Antibody variants against a DUF302 domain-containing protein

The target is a DUF302 domain-containing protein from Pseudonocardia, with the sequence: MNDVLITLSTDNFQQTVARLERELADRGLDVFARVDHAANAKTVGLRMPATLVLTFGSPLAGTPLMIDTPDLALDLPLRVLIRQTDHGVELVSTNPEALLERHGLAPASAAPLNGIKTIMSAAAGVRP

The starting antibody Fv, numbered sequentially along each chain, is: VH: QVQLVESGGGVVQPGRSLRLSCAASGFISSFDEMHWVRQAPGKGLEWVALILIENDIKYYSDSVKGRFTISRDNSKNTLYLQLKSLRPDDTAVYYCVGLPDSSSDEDFDHWGQGTLVTVSS VL: DIQMTQSPSSLSASIGDRVTITCRASRHIGKFLNWYQHKPGRAPKLLIYEASKLQAGVPSRFSGSGSGTDFTFTISSLQPEDFATYYCQQMYLVPTAFGGGTKVDIK

Structure prediction before any mutation:
Amino acid sequence: MNDVLITLSTDNFQQTVARLERELADRGLDVFARVDHAANAKTVGLRMPATLVLTFGSPLAGTPLMIDTPDLALDLPLRVLIRQTDHGVELVSTNPEALLERHGLAPASAAPLNGIKTIMSAAAGVRP
Amino acid sequence: QVQLVESGGGVVQPGRSLRLSCAASGFISSFDEMHWVRQAPGKGLEWVALILIENDIKYYSDSVKGRFTISRDNSKNTLYLQLKSLRPDDTAVYYCVGLPDSSSDEDFDHWGQGTLVTVSS
Amino acid sequence: DIQMTQSPSSLSASIGDRVTITCRASRHIGKFLNWYQHKPGRAPKLLIYEASKLQAGVPSRFSGSGSGTDFTFTISSLQPEDFATYYCQQMYLVPTAFGGGTKVDIK
Repeated sequence: MNDVLITLSTDNFQQTVARLERELADRGLDVFARVDHAANAKTVGLRMPATLVLTFGSPLAGTPLMIDTPDLALDLPLRVLIRQTDHGVELVSTNPEALLERHGLAPASAAPLNGIKTIMSAAAGVRP
Repeated sequence: QVQLVESGGGVVQPGRSLRLSCAASGFISSFDEMHWVRQAPGKGLEWVALILIENDIKYYSDSVKGRFTISRDNSKNTLYLQLKSLRPDDTAVYYCVGLPDSSSDEDFDHWGQGTLVTVSS
Repeated sequence: DIQMTQSPSSLSASIGDRVTITCRASRHIGKFLNWYQHKPGRAPKLLIYEASKLQAGVPSRFSGSGSGTDFTFTISSLQPEDFATYYCQQMYLVPTAFGGGTKVDIK
């Protein structure tokens, strides 16, 4: 089982970030944190490829999981990494099934978190 | 589309000061960072200083650190370089450079035409 | 600080020649390297950014390659307007130093 999910975007970095933010807003999901690693690198005189992490979620989905399994609070809410590579812009997230398995739970318990897969595909511009 | 125009160059004696200006035809707030680059007569290009537009963090080459100050005024769309304690080896053409946010724009940088500073007794 | 060693310092070439210029960084800089053309009395002109990406409006005879510490700039068929001095610049770590330049002259 892969620890992460990776999806290639059809668009550039800025367009991919904007689409992810729109998809989150349309689903009523709150963005709790933004970590712009490339901007942070500049503050110490370094450069790196565009790299942004958005932390988002819904307390309704996450709270019951953390009550049942308190250590999940280290890994929730889920995050999406958007990164520029030589081969395009990628979205990367924790695989919810792998996460729950690491906490001793059945992978099927990840069902409330599996919306991340749909969000990543939509943000990437990949819509069946 | 943004044009950068430097001014404030001239002939000065060693030990004196000058302030260079770089006026932008558009908003300097649209740049991620701005730089000064110089070229002494018969020499190569030398990076001098930069400023990060969002947070005003500044960096300098060792050759000018402590003597030069980069700054900007967003309301005047102007970048500045204050040159203090000038030496003959500061004689150069000084270029202003703007680096916009790169990923959606085909232009990586914008350069001014340069302004000449001559330091001689 | 990162030192940029550019070679050769000068070269002579004829119209139609293939010209190759190299830059070596003293430390790994990924692909954060630019190439510039500079003619007397004009501002430097960016040709290549991120080691291999062609700036808009730059002819396809210009190319760049490399990553890490070793970088190559090539003009596939030299034109009369290409006689100039060429510079690399590392964009990875401040100070974002330039190479020493390569003057391309008529043979």

All structures and effects on binding come from a prediction model, not from measurement.

The first variant, heavy Leu52Asp with light Tyr92Leu, is far less likely to bind, by the model. At the start, heavy Leu52 in CDR-H2 lies against target Lys42, while light Tyr92 in CDR-L3 touches target Leu46 and shares a backbone hydrogen bond with target Arg47. Aspartate might seem a natural partner for lysine, but the variant has no reliable pose in which to check.

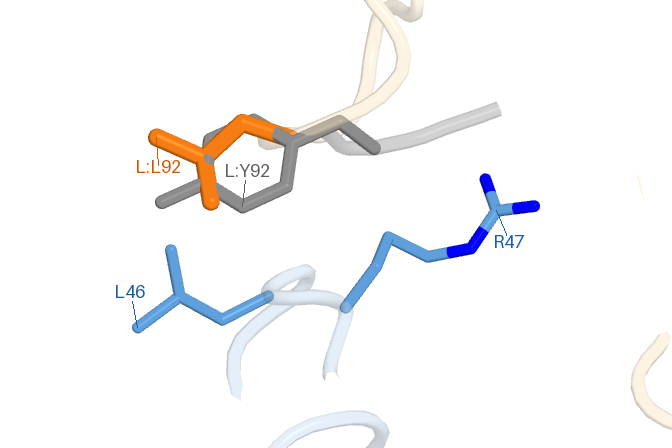
Light Tyr92Leu beside target Leu46 and Arg47, with the old side chain gray, the new one orange and the target blue. Each close-up shows one of several predicted models, with close polar atoms joined by dashes; only those that persist from model to model count as bonds in the text.

Light Leu93Tyr with light Val94Gln is predicted to be damaging. Leu93 rested on target Leu46, and Val94 sat on target Gly45, hydrogen-bonded backbone to backbone. The new pose is uncertain, though a polar glutamine may suit that close approach poorly.

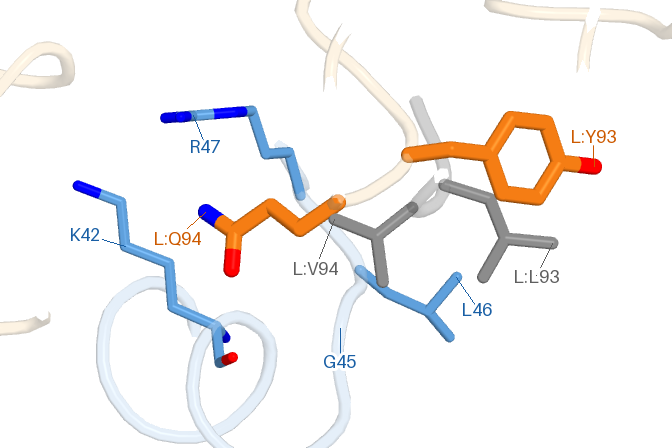
Light Leu93Tyr and Val94Gln with target Lys42, Gly45, Leu46 and Arg47.

Pairing heavy Leu52Ser with heavy Asp101Gln is predicted to destabilize the complex. Serine offers little to pack against target Lys42, and glutamine removes the charge from a CDR-H3 residue that hydrogen-bonded to target Gln14. Without a dependable pose, either could be responsible.

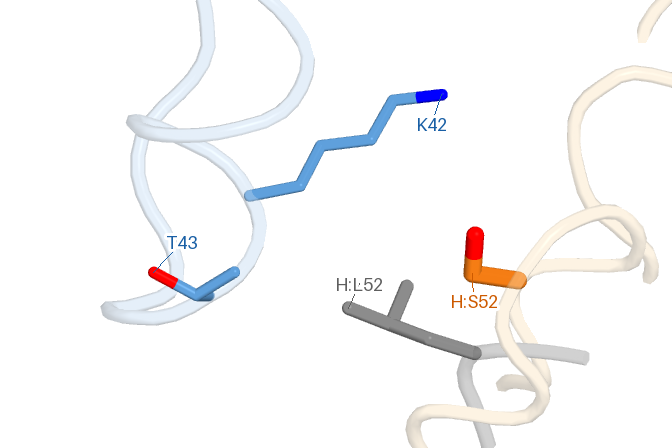
Heavy Leu52Ser near target Lys42 and Thr43.

Heavy Ile57Leu with light Leu93Ala is predicted to be tolerated. Leucine covers target Thr43 as isoleucine did, and heavy Tyr59 shifts a hydrogen bond from the backbone of target Gly45 to that of Lys42. Alanine only grazes target Gly45 and Leu46, so the packing of light Leu93 looks dispensable.

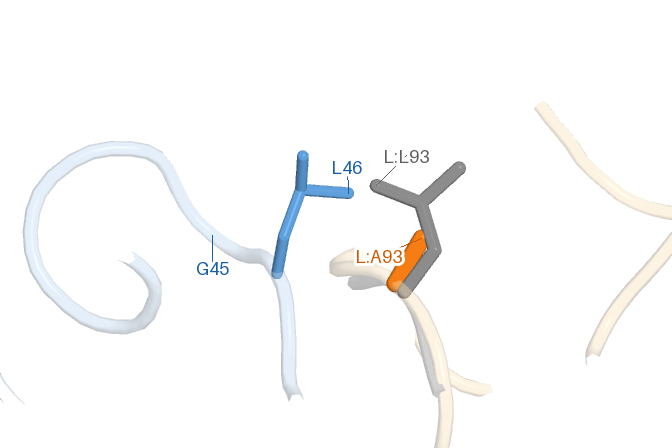
Light Leu93Ala next to target Gly45 and Leu46.

Heavy Leu52Val, heavy Ser104Gln and light Leu93Ala together leave predicted binding about unchanged. Valine loses steady contact with target Lys42, glutamine skims target Gln14 as serine did, and alanine again makes only glancing contact. The leucine's contact is apparently optional, although a nonpolar residue at heavy 52 may still matter.

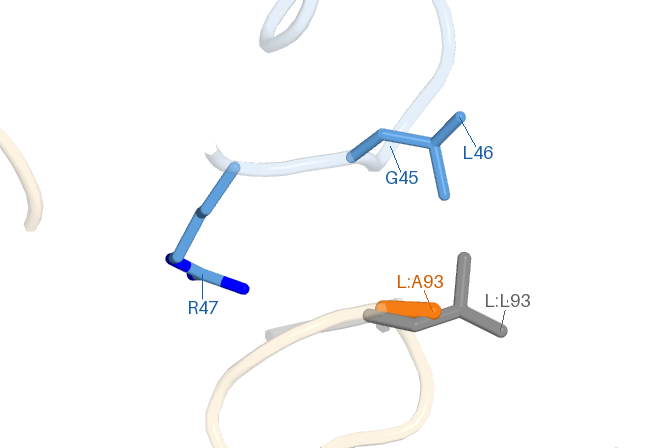
Light Leu93Ala with target Gly45, Leu46 and Arg47.

With heavy Ser104Asp and light Tyr92Trp, the antibody is less likely to bind, by the model, and cannot be placed with confidence. Ser104 hardly reached target Gln14, so suspicion falls on fitting a larger ring beside target Leu46, though the added charge could also contribute.

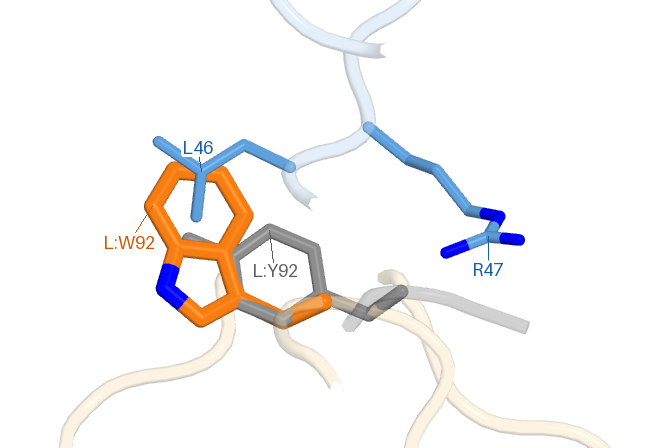
Light Tyr92Trp beside target Leu46 and Arg47.

Heavy Tyr59Ala with heavy Asp101Asn is predicted to be severely damaging. Tyr59 lay over target Gly45 and hydrogen-bonded to the backbone of Thr43 and Gly45, a job alanine has neither the reach nor the hydroxyl for. The pose is unreliable, and neutralizing Asp101 by target Gln14 may share the blame.

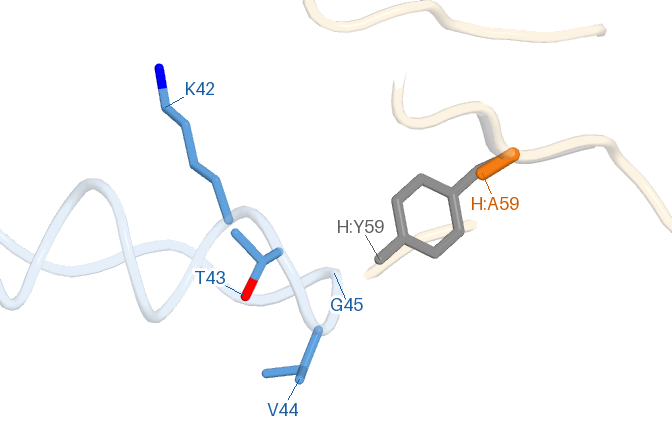
Heavy Tyr59Ala overlaid on the earlier pose, with target Lys42, Thr43, Val44 and Gly45.

Combining heavy Asp32Asn and light Tyr92Ile is predicted to destabilize the complex greatly, and no trustworthy pose emerges. Asparagine cannot keep the CDR-H1 salt bridge to target Lys42. Leucine, tryptophan and isoleucine at light 92 have all fared badly, suggesting that tyrosine fits particularly well, though each came with another swap.

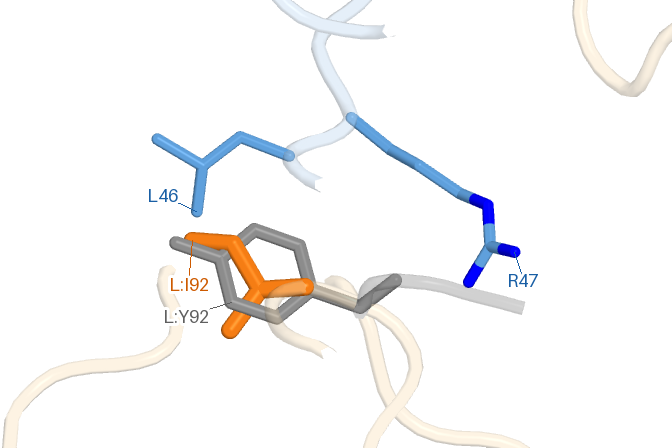
Light Tyr92Ile against target Leu46 and Arg47.

Heavy Ser103Arg with light Leu93Gln is more likely to bind, by the model, and replaces the starting design as the running best. Arginine gives up serine's hydrogen bond and packing with target Gln14 and finds no steady partner, while glutamine lies on target Leu46 as leucine did. These contacts do not explain the gain.

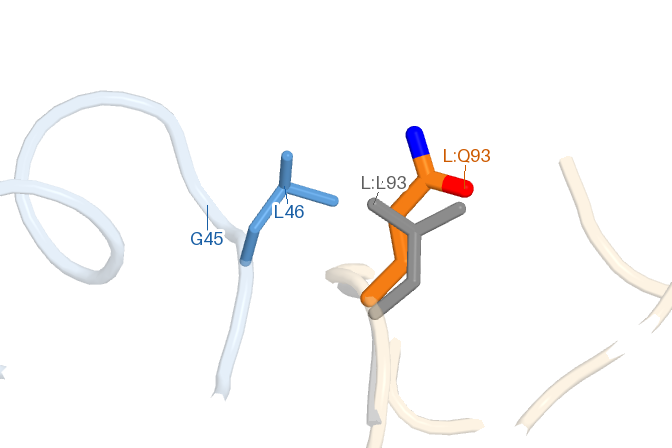
Light Leu93Gln near target Gly45 and Leu46.

Adding heavy Glu33Gln and heavy Asp101Gln is predicted to be damaging, with no convincing pose. Glu33 in CDR-H1 bridged target Lys42 and Arg47, and a neutral amide cannot balance those charges. That is a plausible cause, but Asp101, the partner of target Gln14, has also been replaced only in variants that lose ground.

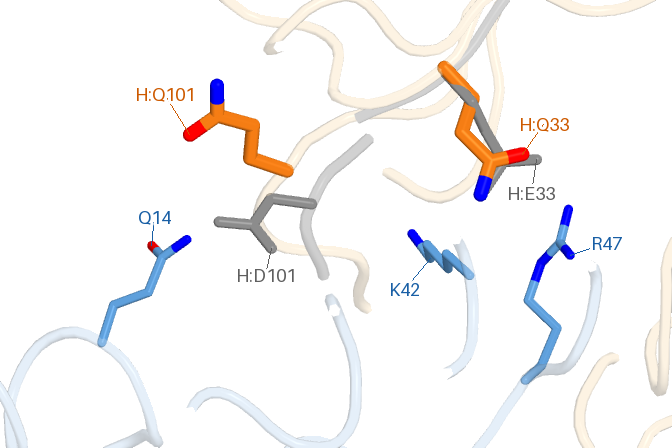
Heavy Glu33Gln and Asp101Gln overlaid on the earlier pose, with target Gln14, Lys42 and Arg47.

The reversion heavy Arg103Ser, with light Pro95Lys and light Thr96Gly, is predicted to stabilize the complex and becomes the running best. The restored serine meets target Phe13. Neither light replacement holds a target contact, but light Met91 and Gln93 gain backbone hydrogen bonds to target Arg47 as Gln93 leaves Leu46, and heavy Glu33 packs against target Lys42. Losing proline and gaining glycine may let CDR-L3 settle differently.

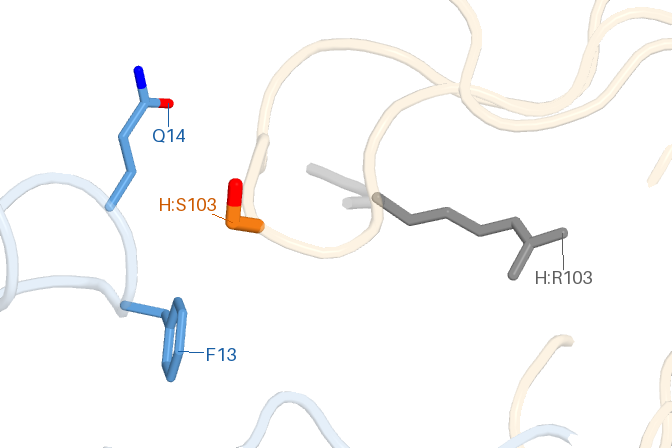
Heavy Arg103Ser by target Phe13 and Gln14, with the old binder overlaid on the new pose.

Light Gly30Tyr with light Val94Leu is predicted to be advantageous, and both swaps are kept. Leucine preserves the backbone bond to target Gly45 and extends valine's packing on Gly45 and Arg47 to Lys42 and Leu46, so its extra nonpolar reach probably helps. Tyr30 in CDR-L1 makes no lasting contact, though an indirect effect is possible. Light Lys53 gains a salt bridge to target Asp86, while light Phe32 loses its packing on target Arg47 and light Gln93 its hydrogen bond there.

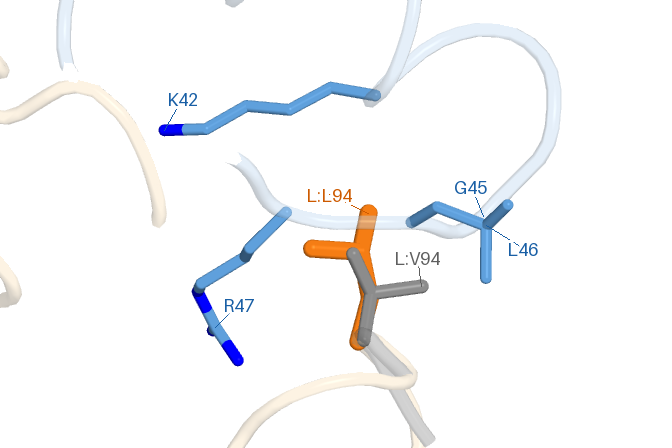
Light Val94Leu among target Lys42, Gly45, Leu46 and Arg47.

Heavy Ile57Leu with heavy Ser103Pro makes little predicted difference and is not carried forward. Leucine again covers target Thr43. Proline loses serine's packing on target Phe13 and backbone bond with Gln14, so those contacts seem to count for little.

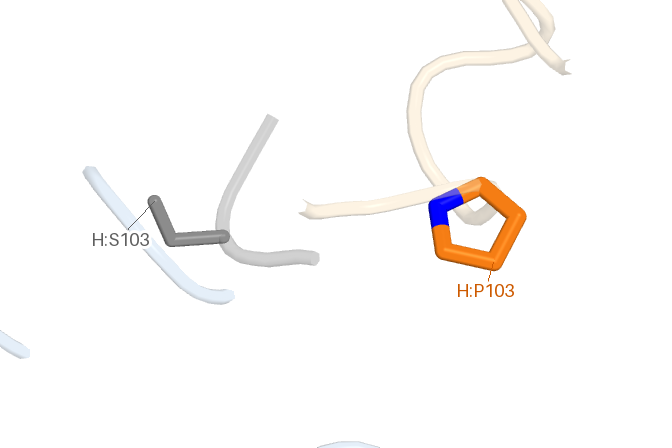
Heavy Ser103Pro, with the old binder overlaid on the new pose and no target residue near enough to draw.

Heavy Leu99Phe with heavy Ser102Thr is predicted to be tolerated, leaving the running best in place. The old CDR-H3 residues only brushed target Arg47 and Ala50, respectively, and their larger replacements make no steady contact.

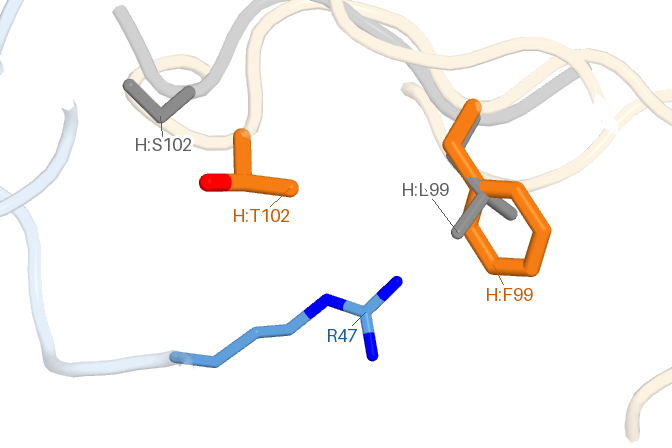
Heavy Leu99Phe and Ser102Thr with target Arg47.

Heavy Ile57Gln with heavy Ser104Tyr is about as likely to bind as the running best, by the model, and is set aside. Glutamine keeps the packing on target Thr43 and adds a hydrogen bond to its backbone, and tyrosine rests on target Gln14, which serine scarcely reached. More contact brings no evident benefit here.

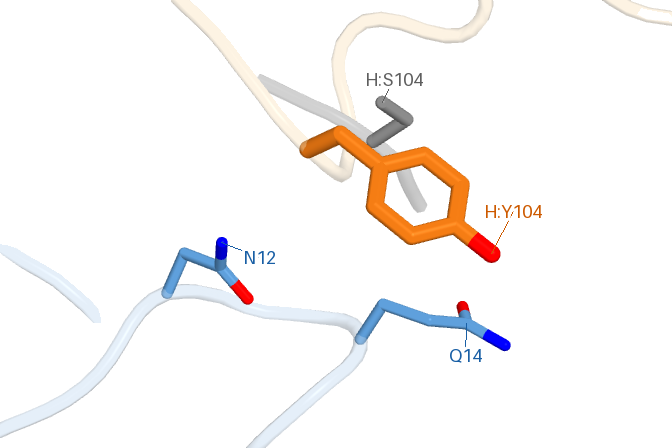
Heavy Ser104Tyr near target Asn12 and Gln14.

Heavy Pro100Arg with heavy Ser102Pro is predicted to stabilize the complex and becomes the running best. Neither new residue touches the target steadily, so moving the proline may work by reshaping CDR-H3. Heavy Ser103 trades packing on target Phe13 for a backbone bond to it and packs on target Gln84, while heavy Ser104 bonds to the backbone of target Gln14. Heavy Asp32 loses its salt bridge to target Lys42, and heavy Asp105 leaves target Asn12.

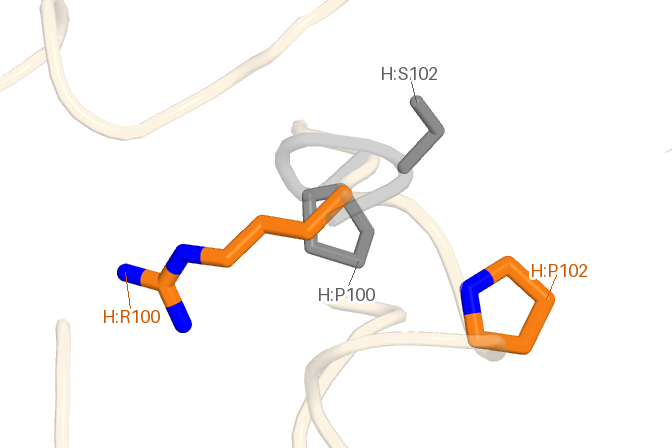
Heavy Pro100Arg and Ser102Pro, with the old binder overlaid on the new pose and no target residue near enough to draw.

This is the best design overall, confidently modelled and far more likely to bind than the start, by the model. It carries heavy Pro100Arg and Ser102Pro, and light Gly30Tyr, Leu93Gln, Val94Leu, Pro95Lys and Thr96Gly: VH: QVQLVESGGGVVQPGRSLRLSCAASGFISSFDEMHWVRQAPGKGLEWVALILIENDIKYYSDSVKGRFTISRDNSKNTLYLQLKSLRPDDTAVYYCVGLRDPSSDEDFDHWGQGTLVTVSS VL: DIQMTQSPSSLSASIGDRVTITCRASRHIYKFLNWYQHKPGRAPKLLIYEASKLQAGVPSRFSGSGSGTDFTFTISSLQPEDFATYYCQQMYQLKGAFGGGTKVDIK

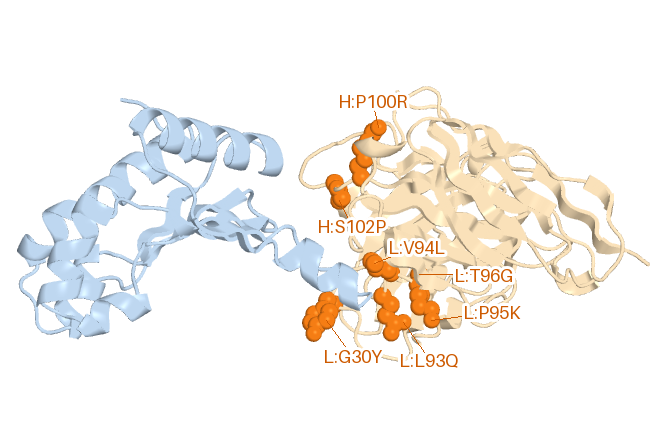
The final complex, with the target pale blue, the binder pale orange and side chains that differ from the start as orange spheres.

The predictions favor a binder that grips the target from the helical Lys42 and Thr43 through the loop from Gly45 to Pro49. That means an acid at heavy 33 for target Lys42 and Arg47, tyrosine at heavy 59 for the backbone around target Gly45, and tyrosine at light 92 and leucine at light 94 to combine packing with backbone hydrogen bonds. Light Phe32 covers target Arg47 to Pro49, and light Lys31 and Lys53 pair with target Asp86, although light Glu50 puts a like charge nearby. Heavy Ser103 and Ser104 reach target Phe13, Gln14 and Gln84, but these positions accept some variety, as do heavy 57 and light 93.

The predictions argue against neutralizing heavy Asp32, Glu33 or Asp101, replacing heavy Tyr59 or light Tyr92, and putting polar residues at heavy 52 or light 94, as well as against tyrosine at light 93 and aspartate at heavy 104. None of these swaps is tested alone, so each warning is provisional. Loop positions that hardly touch the target also deserve attention, since proline and glycine swaps there accompany several predicted gains.